# Tuning a nanobody against a PucR family regulator

The surface covered by this nanobody lay on a PucR family transcriptional regulator from Nonomuraea mesophila. It consisted of a helical patch of leucines, bordered by arginines and aspartates and running into a tail rich in alanine and proline.

Target sequence: MLARSPDTTAALAATLDPLLARPELLTTLREYLRHGMSARATARALYVHPNTVPYRLRTIEQLLGRSLSDVTGLTDVLIALHHLDMDSAPAPAGPS

Starting nanobody: QVQLVESGGGLVQAGDSLRLSCAASGRTSGTVATAWFRQAPGKEREFVAAIKFIWERTYYADSVRGRFTISKDNAKNTVNLRMNSLKSEDTAIYYCAARDYGRRGYVERPSGLNYWGQGTQVTVSS

The predicted pose of the binder on its target:
């Protein structure tokens, strides 16, 4: 388990803002990850042309500045997606 | 700013189905979840269902599980609640609510949501 500060994780999650604005790209990334990172299986699951998924994946990489075929890039993206999906406990009351 | 507008409420008979829609407008790009809550007269607002957008995970109150289905329509930028096998106990004002990323708390609690619609009445007669 990687130890990261909450500020670092939140900053990484903010890099996903361009993707959150593009729901078809987010859907493509989600299904790609769910289908064993197979562009062909993803295209079938989404009912799109086989060339659509590779094109969208390249667009995603350009928007995020991360490679999805690089372990560090993929890990950063997965951590950011997980952070955006999780509930967080309410902040504790501050000391006086 | 995100504005949420509910539609699809009305008067139906027990056993009927009804479909509610929550339309979002404004700066919706940072929104990561939508939830439905309901409030019957004299009662506290209670959680009904939620969908988180990243993995499209869904959550349901026990009282509606198996009868209600929440889904997201990305083309229309709406979140829908299909309500089957309605009972008189489902009579309430139904509110949709949305969460921006960074909001703390749980989607099953009102404190976990940023924006609220004005509500739509659902009345189930026997």
């Amino acid at each position: 388990m990687l130890a990261r500060s909450p500020d670092t994780t939140a900053a990484l999650a903010a890099t996903l803002d361009p993707l959150l604005a593009r729901p078809e790209l987010l859907t493509t990334l989600r299904e790609y990850l769910r289908h064993g990172m197979s562009a062909r299986a993803t295209a079938r699951a989404l009912y799109v042309h086989p060339n659509t998924v590779p094109y969208r994946l390249r667009t995603i990489e350009q928007l995020l500045g991360r490679s999805l075929s690089d372990v560090t890039g993929l890990t950063d993206v997965l951590i950011a997606l997980h952070h955006l999906d999780m509930d967080s406990a309410p902040a504790p009351a501050g000391p006086s | 700013q995100v504005q949420l507008v509910e539609s699809g409420g009305g008067l139906v008979q027990a056993g009927d189905s009804l479909r509610l829609s929550c339309a979002a407008s404004g700066r919706t790009s940072g929104t990561v979840a939508t939830a439905w809550f309901r409030q019957a007269p004299g009662k506290e607002r209670e959680f009904v269902a939620a969908i988180k957008f990243i993995w499209e995970r869904t959550y349901y109150a026990d009282s509606v599980r198996g009868r209600f289905t929440i889904s997201k329509d990305n083309a229309k930028n709406t979140v829908n609640l299909r309500m089957n096998s309605l009972k008189s106990e489902d009579t309430a004002i139904y509110y949709c609510a949305a969460r921006d990323y960074g909001r703390r708390g749980y989607v099953e609690r009102p404190s976990g949501l940023n924006y609220w619609g004005q509500g739509t009445q659902v009345t189930v007669s026997s």

The structures and outcomes all came from computation, with nothing measured in an assay. Numbering is sequential along each chain and follows no antibody scheme. Every substitution was in the binder, and each variant was compared with the template, meaning the best design up to that point.

## I54L/R57K

In CDR2, Ile54 nestled against target Leu26, Leu81, Leu84 and Asp85, while Arg57 formed a salt bridge with that aspartate. Due to I54L/R57K, the predicted interaction was severely undermined. No reliable pose emerged. Both substitutions preserved chemical class, so side-chain shape may have mattered at either site.

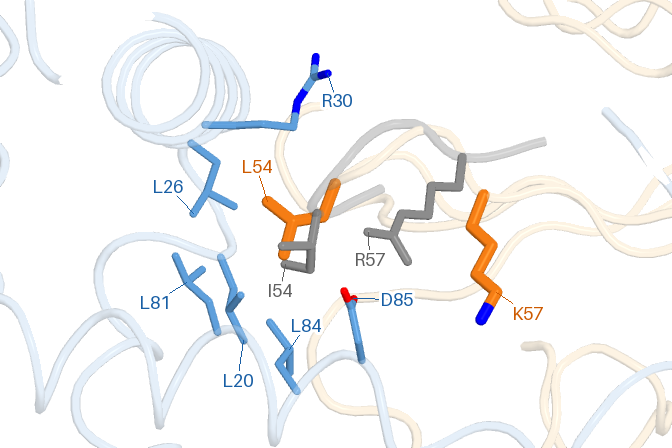
I54L/R57K near target Leu81, Leu84 and Asp85, with old side chains gray, new ones orange and target residues blue. Only one of the repeated predictions is pictured each time, with dashes for its possible hydrogen bonds; the discussion ignores those that don't recur across predictions.

## K52G/R103G

Binder Lys52 hydrogen-bonded to the target's Asp85 backbone and paired with its Asp87, whereas Arg103 in CDR3 had no steady partner. Binding was modelled for K52G/R103G, which hurt it badly. The complex could not be placed with confidence. Two positive charges were removed and two flexible glycines added, leaving the cause unresolved.

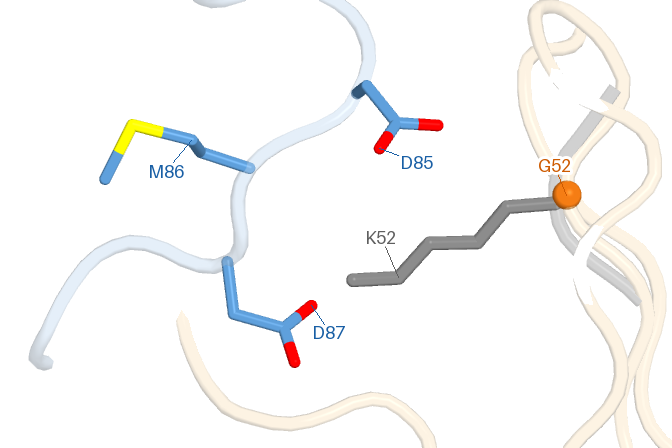
K52G beside target Asp85, Met86 and Asp87.

## Y101K/R104L

In CDR3, Tyr101 hydrogen-bonded to target Asp17 and touched Leu84, while Arg104 lay along the target's Ser88, Pro90 and Ala91. In the Y101K/R104L variant, the binder's predicted hold was far weaker. Lysine might seem a natural partner for aspartate, but there was no dependable structure to show such a pairing or assign blame.

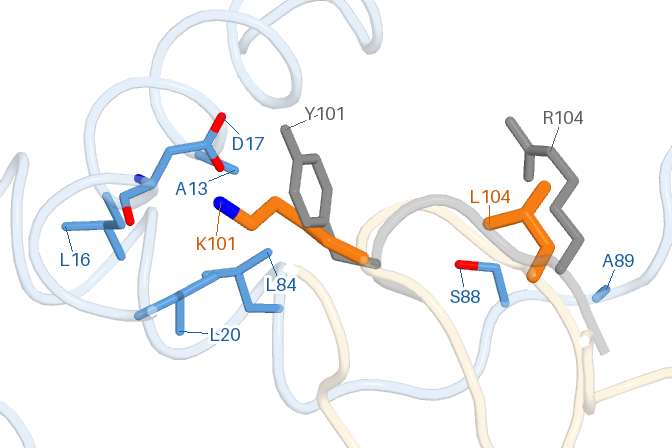
Y101K/R104L with target Asp17, Leu84 and Ser88.

## T31I/E108D

Thr31 in CDR1 made no lasting contact, and Glu108 in CDR3 sat near the like charge of target Asp87. Computed engagement by the T31I/E108D variant persisted essentially unchanged. The shorter Asp108 avoided that neighbour, but binder Glu56 approached target Glu31, and other small contacts came and went. These effects may have cancelled, and the template was kept.

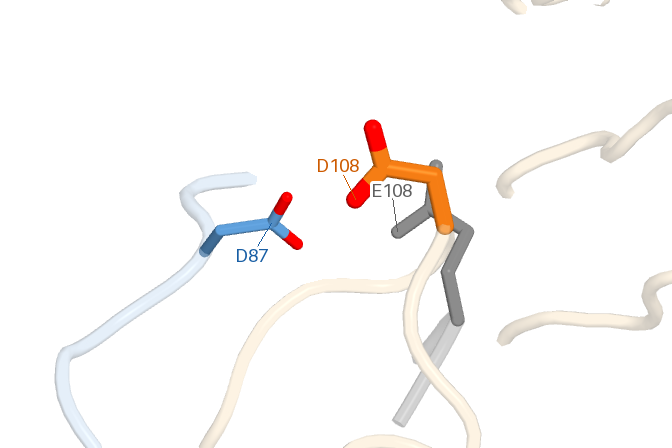
E108D and target Asp87.

## E56Y/G105N

Glu56 in CDR2 formed a salt bridge with target Arg30, and Gly105 in CDR3 shared a backbone hydrogen bond with target Ser88. In the E56Y/G105N variant, the predicted bond with the target was weaker than in the template. Tyr56 hydrogen-bonded to Arg30 and reached target Arg34, while Asn105 only grazed the surface. Losing the charge pair, the backbone bond or both probably outweighed the additions.

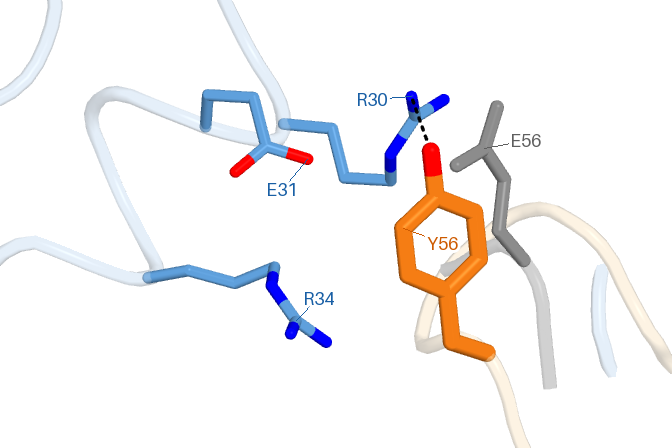
E56Y among target Arg30, Glu31 and Arg34.

## F53R/Y106D

Binder Phe53 brushed target Leu26 and Arg30, and binder Tyr106 rested on target Asp87. Due to F53R/Y106D, the modelled interaction was greatly undermined. No convincing pose remained. Repulsion was a plausible cause, since an arginine was introduced near an arginine and an aspartate near an aspartate.

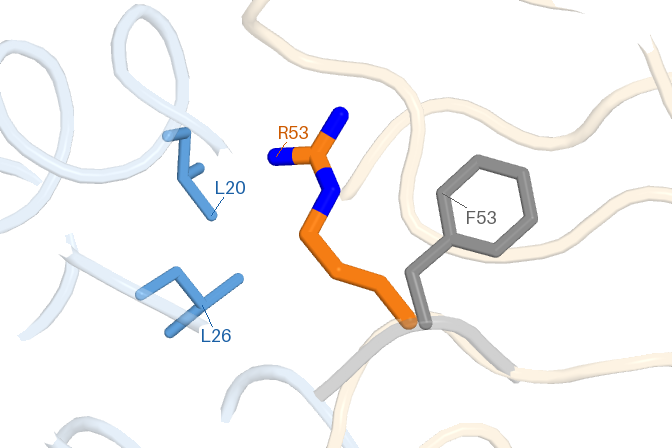
F53R near target Leu20 and Leu26.

## S29Y/F53Y/Y101W

Ser29 in CDR1 touched target Ala21, binder Phe53 made only glancing contacts, and binder Tyr101 spanned target Asp17 and Leu84. Binding was computed for S29Y/F53Y/Y101W, which hurt it. Tyr29 stayed on Ala21, the Tyr53 backbone bonded to target Arg30, and Trp101 kept the Asp17 hydrogen bond while reaching target Ala14 and Leu20. These contacts did not explain the decline.

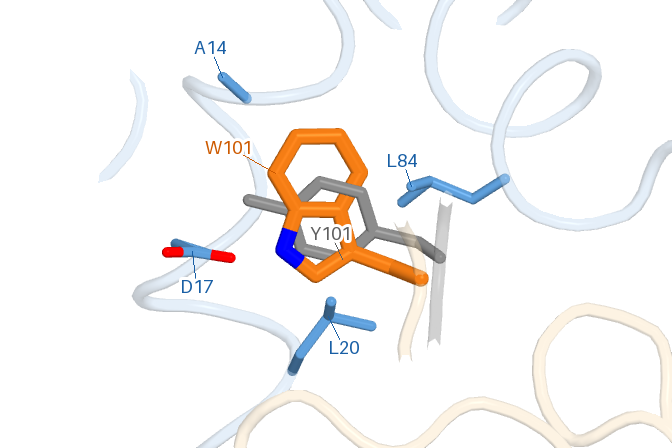
Y101W with target Ala14, Asp17, Leu20 and Leu84.

## I54M/R99Y/R104L

Binder Ile54 occupied the leucine patch, while in CDR3 Arg99 paired with target Asp87 and Arg104 lined the tail. In the I54M/R99Y/R104L variant, the expected hold on the target was much weaker. The binder's position became uncertain. Altered hydrophobic packing or reduced positive charge beside an acidic surface could have contributed.

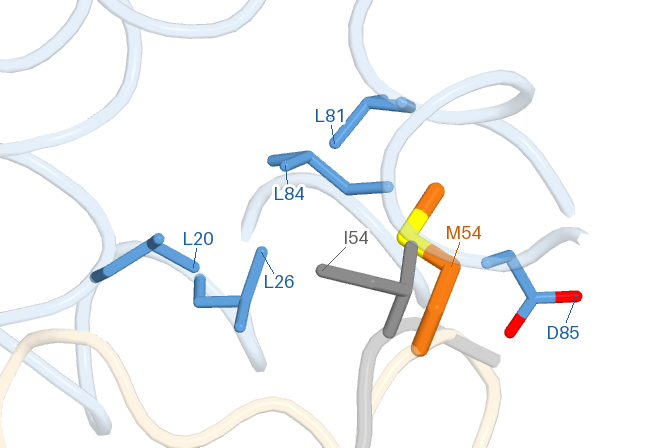
I54M amid target Leu26, Leu81 and Leu84.

## I54L/V107Y

Binder Ile54 sat among the target's leucines, whereas Val107 in CDR3 scarcely reached target Asp87. Predicted engagement by the I54L/V107Y variant waned sharply, with no trustworthy pose. Leucine at position 54 had now fared poorly with different companions, suggesting that isoleucine's branching mattered, although the bulky tyrosine could also have interfered.

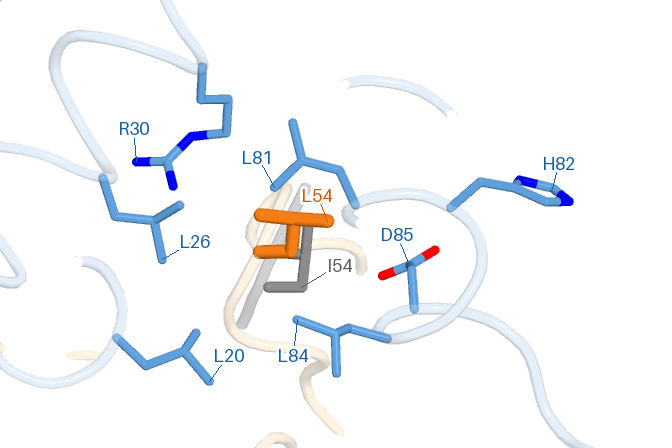
I54L with target Leu26, Leu81, Leu84 and Asp85.

## K52N/I54F

Binder Lys52 engaged target Asp85 and Asp87, close to where binder Ile54 met the leucines. In the K52N/I54F variant, computed binding was far weaker than in the template. The new contacts could not be established. Phenylalanine may have fitted the patch poorly, but its effect was inseparable from the asparagine's.

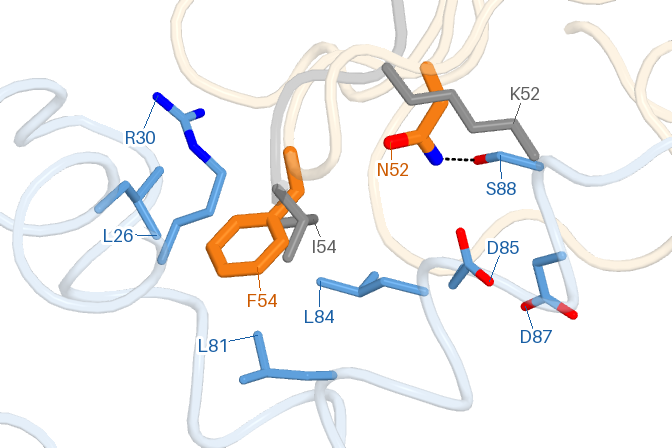
K52N/I54F near target Leu81, Leu84, Asp85 and Asp87.

## Y101R/R104Y

Binder Tyr101 offered target Asp17 a neutral hydrogen bond, and binder Arg104 contacted target Ser88, Pro90 and Ala91. Due to Y101R/R104Y, the predicted interaction was reinforced, and this variant became the template.

Arg101 formed a salt bridge with Asp17 while lying against target Ala14 and Leu84. Tyr104 touched just Ser88. Arginine's long, charged side chain plausibly suited an aspartate with nonpolar neighbours, though neither substitution was tested alone.

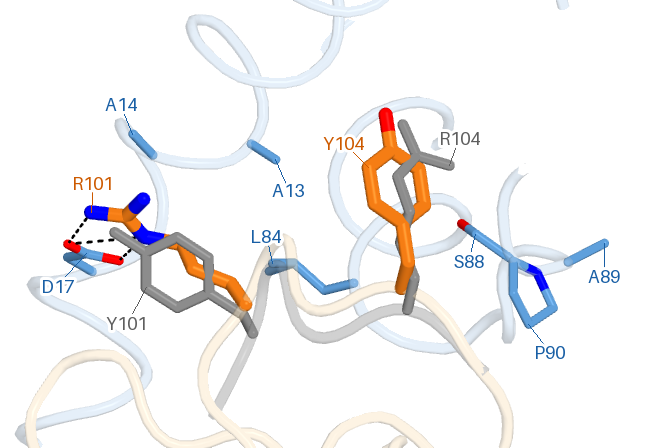
Y101R/R104Y with target Ala14, Asp17, Leu84 and Ser88.

## I54V/E56G

In CDR2, Ile54 covered the leucine patch and Glu56 paired with target Arg30. Binding was modelled for I54V/E56G, which hurt it greatly. No clear arrangement was found. Trimming both side chains probably sacrificed hydrophobic contact as well as the salt bridge.

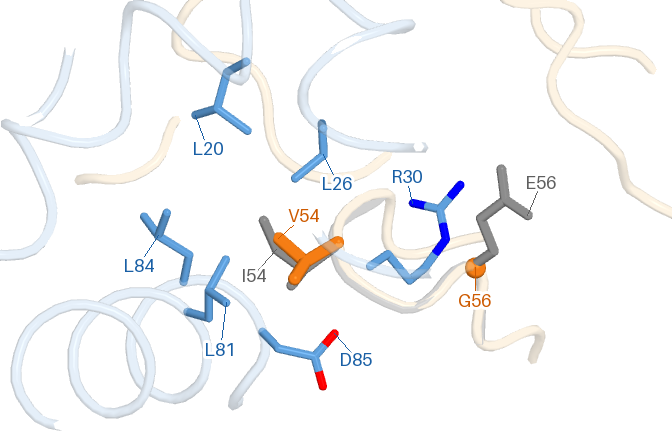
I54V/E56G beside target Leu26, Arg30 and Leu81.

## W55Y/R101H/G105Y

Binder Trp55 spread across target Arg30, Leu33, Arg34, Leu81 and Asp85. In CDR3, Arg101 paired with target Asp17 and Gly105 bonded to target Ser88. In the W55Y/R101H/G105Y variant, the predicted hold was much weaker. With the pose unresolved, the smaller ring, the mostly neutral histidine and crowding at position 105 were all possible causes.

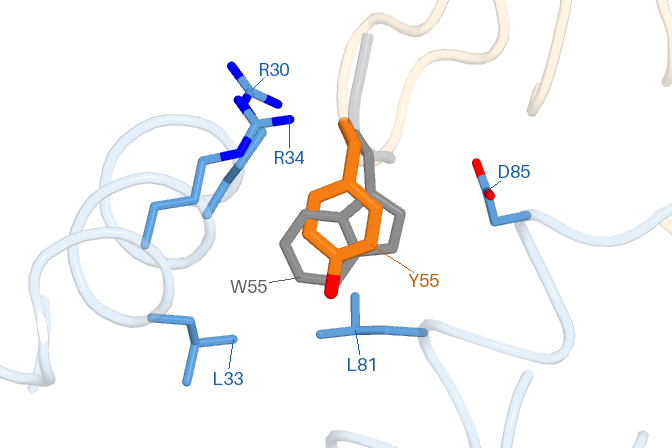
W55Y against target Arg30, Leu33 and Arg34.

## K52G/F53Y

Binder Lys52 still held target Asp85 and Asp87, and the binder's Phe53 backbone now bonded to target Arg30. Computed engagement by the K52G/F53Y variant intensified, and both substitutions were carried forward.

Tyr53 kept the backbone bond, Gly52 merely skimmed target Ser88, and the pose shifted. Binder Val32 and Ala33 settled onto Ser88, and binder Arg57 pressed against Asp85. In exchange, Val32 left target Leu20, binder Trp55 left target Leu81, and the binder's Gly105 backbone bond disappeared. Removing the lysine may have allowed this reseating. K52G had fared badly alongside R103G on the starting design, so its companion or background evidently mattered.

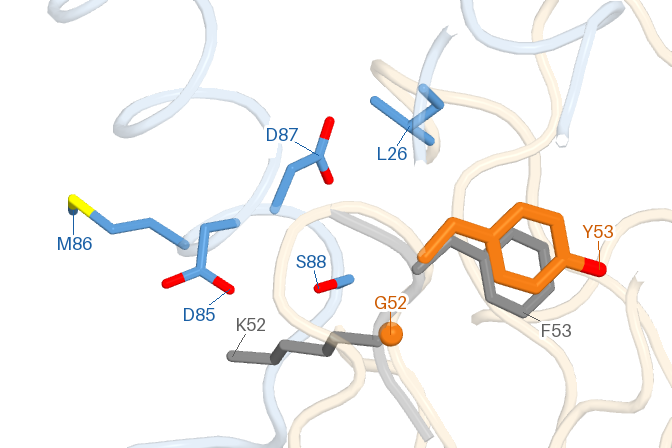
K52G/F53Y near target Leu26, Asp85, Asp87 and Ser88.

## Y59L/V107L

In the shifted pose, Tyr59 of CDR2 and Val107 of CDR3 both leaned on target Ala89 and Pro90. In the Y59L/V107L variant, predicted binding was far weaker than in the template. No credible complex resulted. Aromatic rings often pack well against proline, so hydrophobicity alone may have been insufficient here.

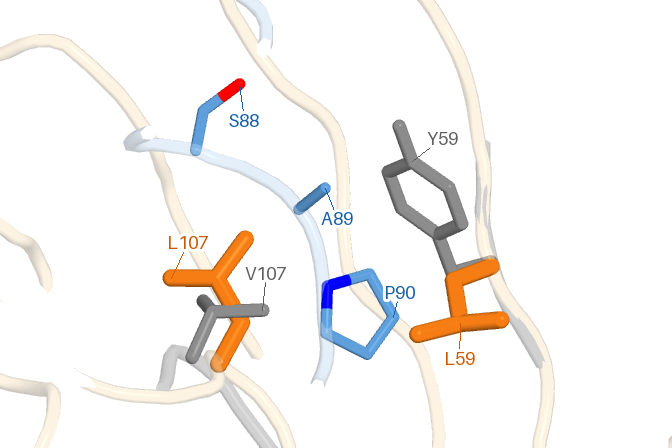
Y59L/V107L along target Ser88, Ala89 and Pro90.

## V32I/Y53F/E108D

Val32 in CDR1 touched target Leu84 and Ser88, and the binder's Tyr53 backbone bonded to target Arg30. Binder Glu108 met the target's Pro90 and the backbone of its Ala91. Due to V32I/Y53F/E108D, the modelled interaction was reinforced, making this the template.

Ile32 added contacts with target Leu20 and Asp87 and a backbone hydrogen bond to Ser88. The restored Phe53 and the shorter Asp108 kept their predecessors' contacts. Elsewhere, binder Val107 reached Ser88 and binder Ile54 left target Leu26. Fuller packing by isoleucine was a reasonable explanation, although it was not isolated.

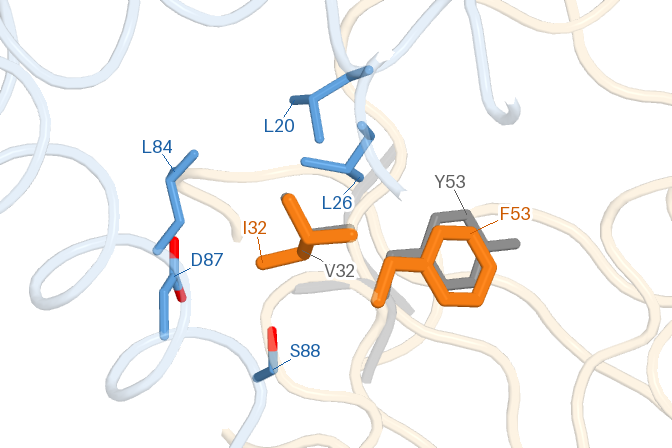
V32I/Y53F with target Leu20, Leu26, Leu84 and Ser88.

## I32W/V107Y

Binder Ile32 fitted among target Leu20, Leu84, Asp87 and Ser88, while binder Val107 followed the target from Ser88 to Pro90. Binding was computed for I32W/V107Y, which hurt it severely. The binder found no well-defined position, perhaps because large rings overfilled one or both sites.

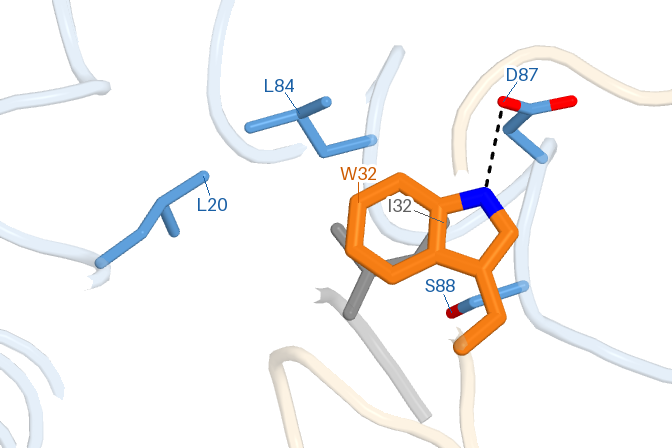
I32W among target Leu20, Leu84, Asp87 and Ser88.

## S29N/I54Y/W55Y

Binder Ser29 lightly touched target Asp17, Leu20 and Ala21. In CDR2, Ile54 met target Leu81, Leu84 and Asp85, and Trp55 covered target Arg30, Leu33, Arg34 and Asp85. In the S29N/I54Y/W55Y variant, the predicted hold was far weaker.

Asn29 remained peripheral. Tyr54 traded Leu84 and Asp85 for packing against target Leu26 and Arg30, and Tyr55 lost Leu33 and Arg34. Backbone bonds from binder Ile32 and Phe53 also vanished, suggesting that the disturbance spread beyond the substituted sites.

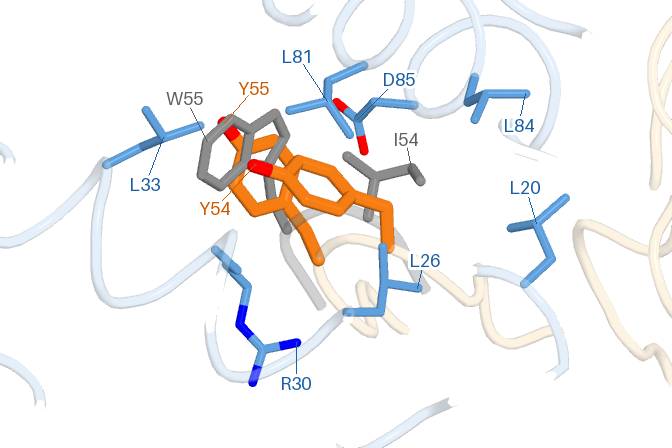
I54Y/W55Y with target Leu26, Arg30, Leu33 and Leu81.

## I54L/Y106W

Binder Ile54 contacted target Leu81, Leu84 and Asp85 and bonded through its backbone to target Arg30. Binder Tyr106 lay along target Pro90, Ala91 and Pro92. Modelled engagement by the I54L/Y106W variant waned steeply. Trp106 retained the tail contacts, but Leu54 kept only the leucines. This again pointed toward the shape of residue 54, without clearing the tryptophan.

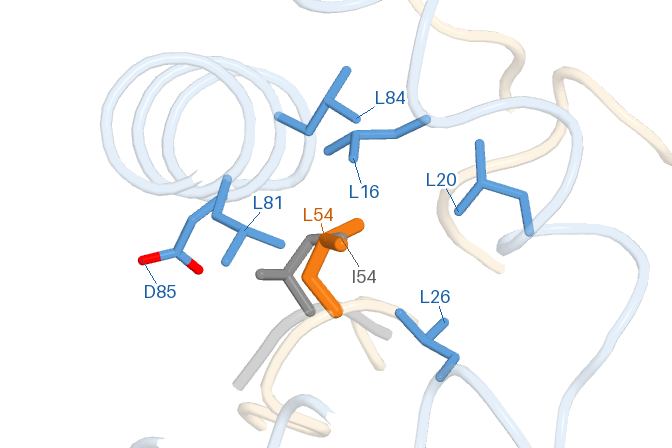
I54L beside target Leu81, Leu84 and Asp85.

## The resulting design

The best design overall came from the V32I/Y53F/E108D variant and differed from the start by V32I/K52G/Y101R/R104Y/E108D. Its interface was confidently modelled, and its predicted binding was far better than the starting nanobody's.

Final sequence: QVQLVESGGGLVQAGDSLRLSCAASGRTSGTIATAWFRQAPGKEREFVAAIGFIWERTYYADSVRGRFTISKDNAKNTVNLRMNSLKSEDTAIYYCAARDRGRYGYVDRPSGLNYWGQGTQVTVSS

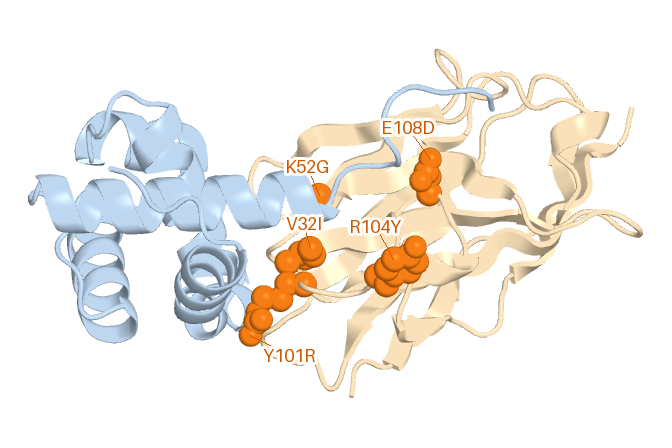
The whole final complex, with the target pale blue, the binder pale orange and side chains that differ from the start as orange spheres.

## What this target wanted from a binder

The predictions favored compact, branched side chains on the target's leucine patch, supplied by binder Ile32 and Ile54, with the broad ring of Trp55 alongside. Around that core they favored complementary charges: binder Glu56 for target Arg30, and binder Arg57, Arg99 and Arg101 for target Asp85, Asp87 and Asp17, respectively. In the preferred pose, with glycine at binder position 52, the target's tail was held by binder Tyr59, Tyr106, Val107 and Asp108, a mix of aromatic rings and short side chains.

The predictions disfavored every variant that replaced binder Ile54, even with leucine or valine. The same went for variants that shrank Trp55, removed the charge of Glu56 or Arg99, or put large rings at positions 32 or 107. Because substitutions always came in groups, these preferences were inferences from combinations, and they could depend on the rest of the binder.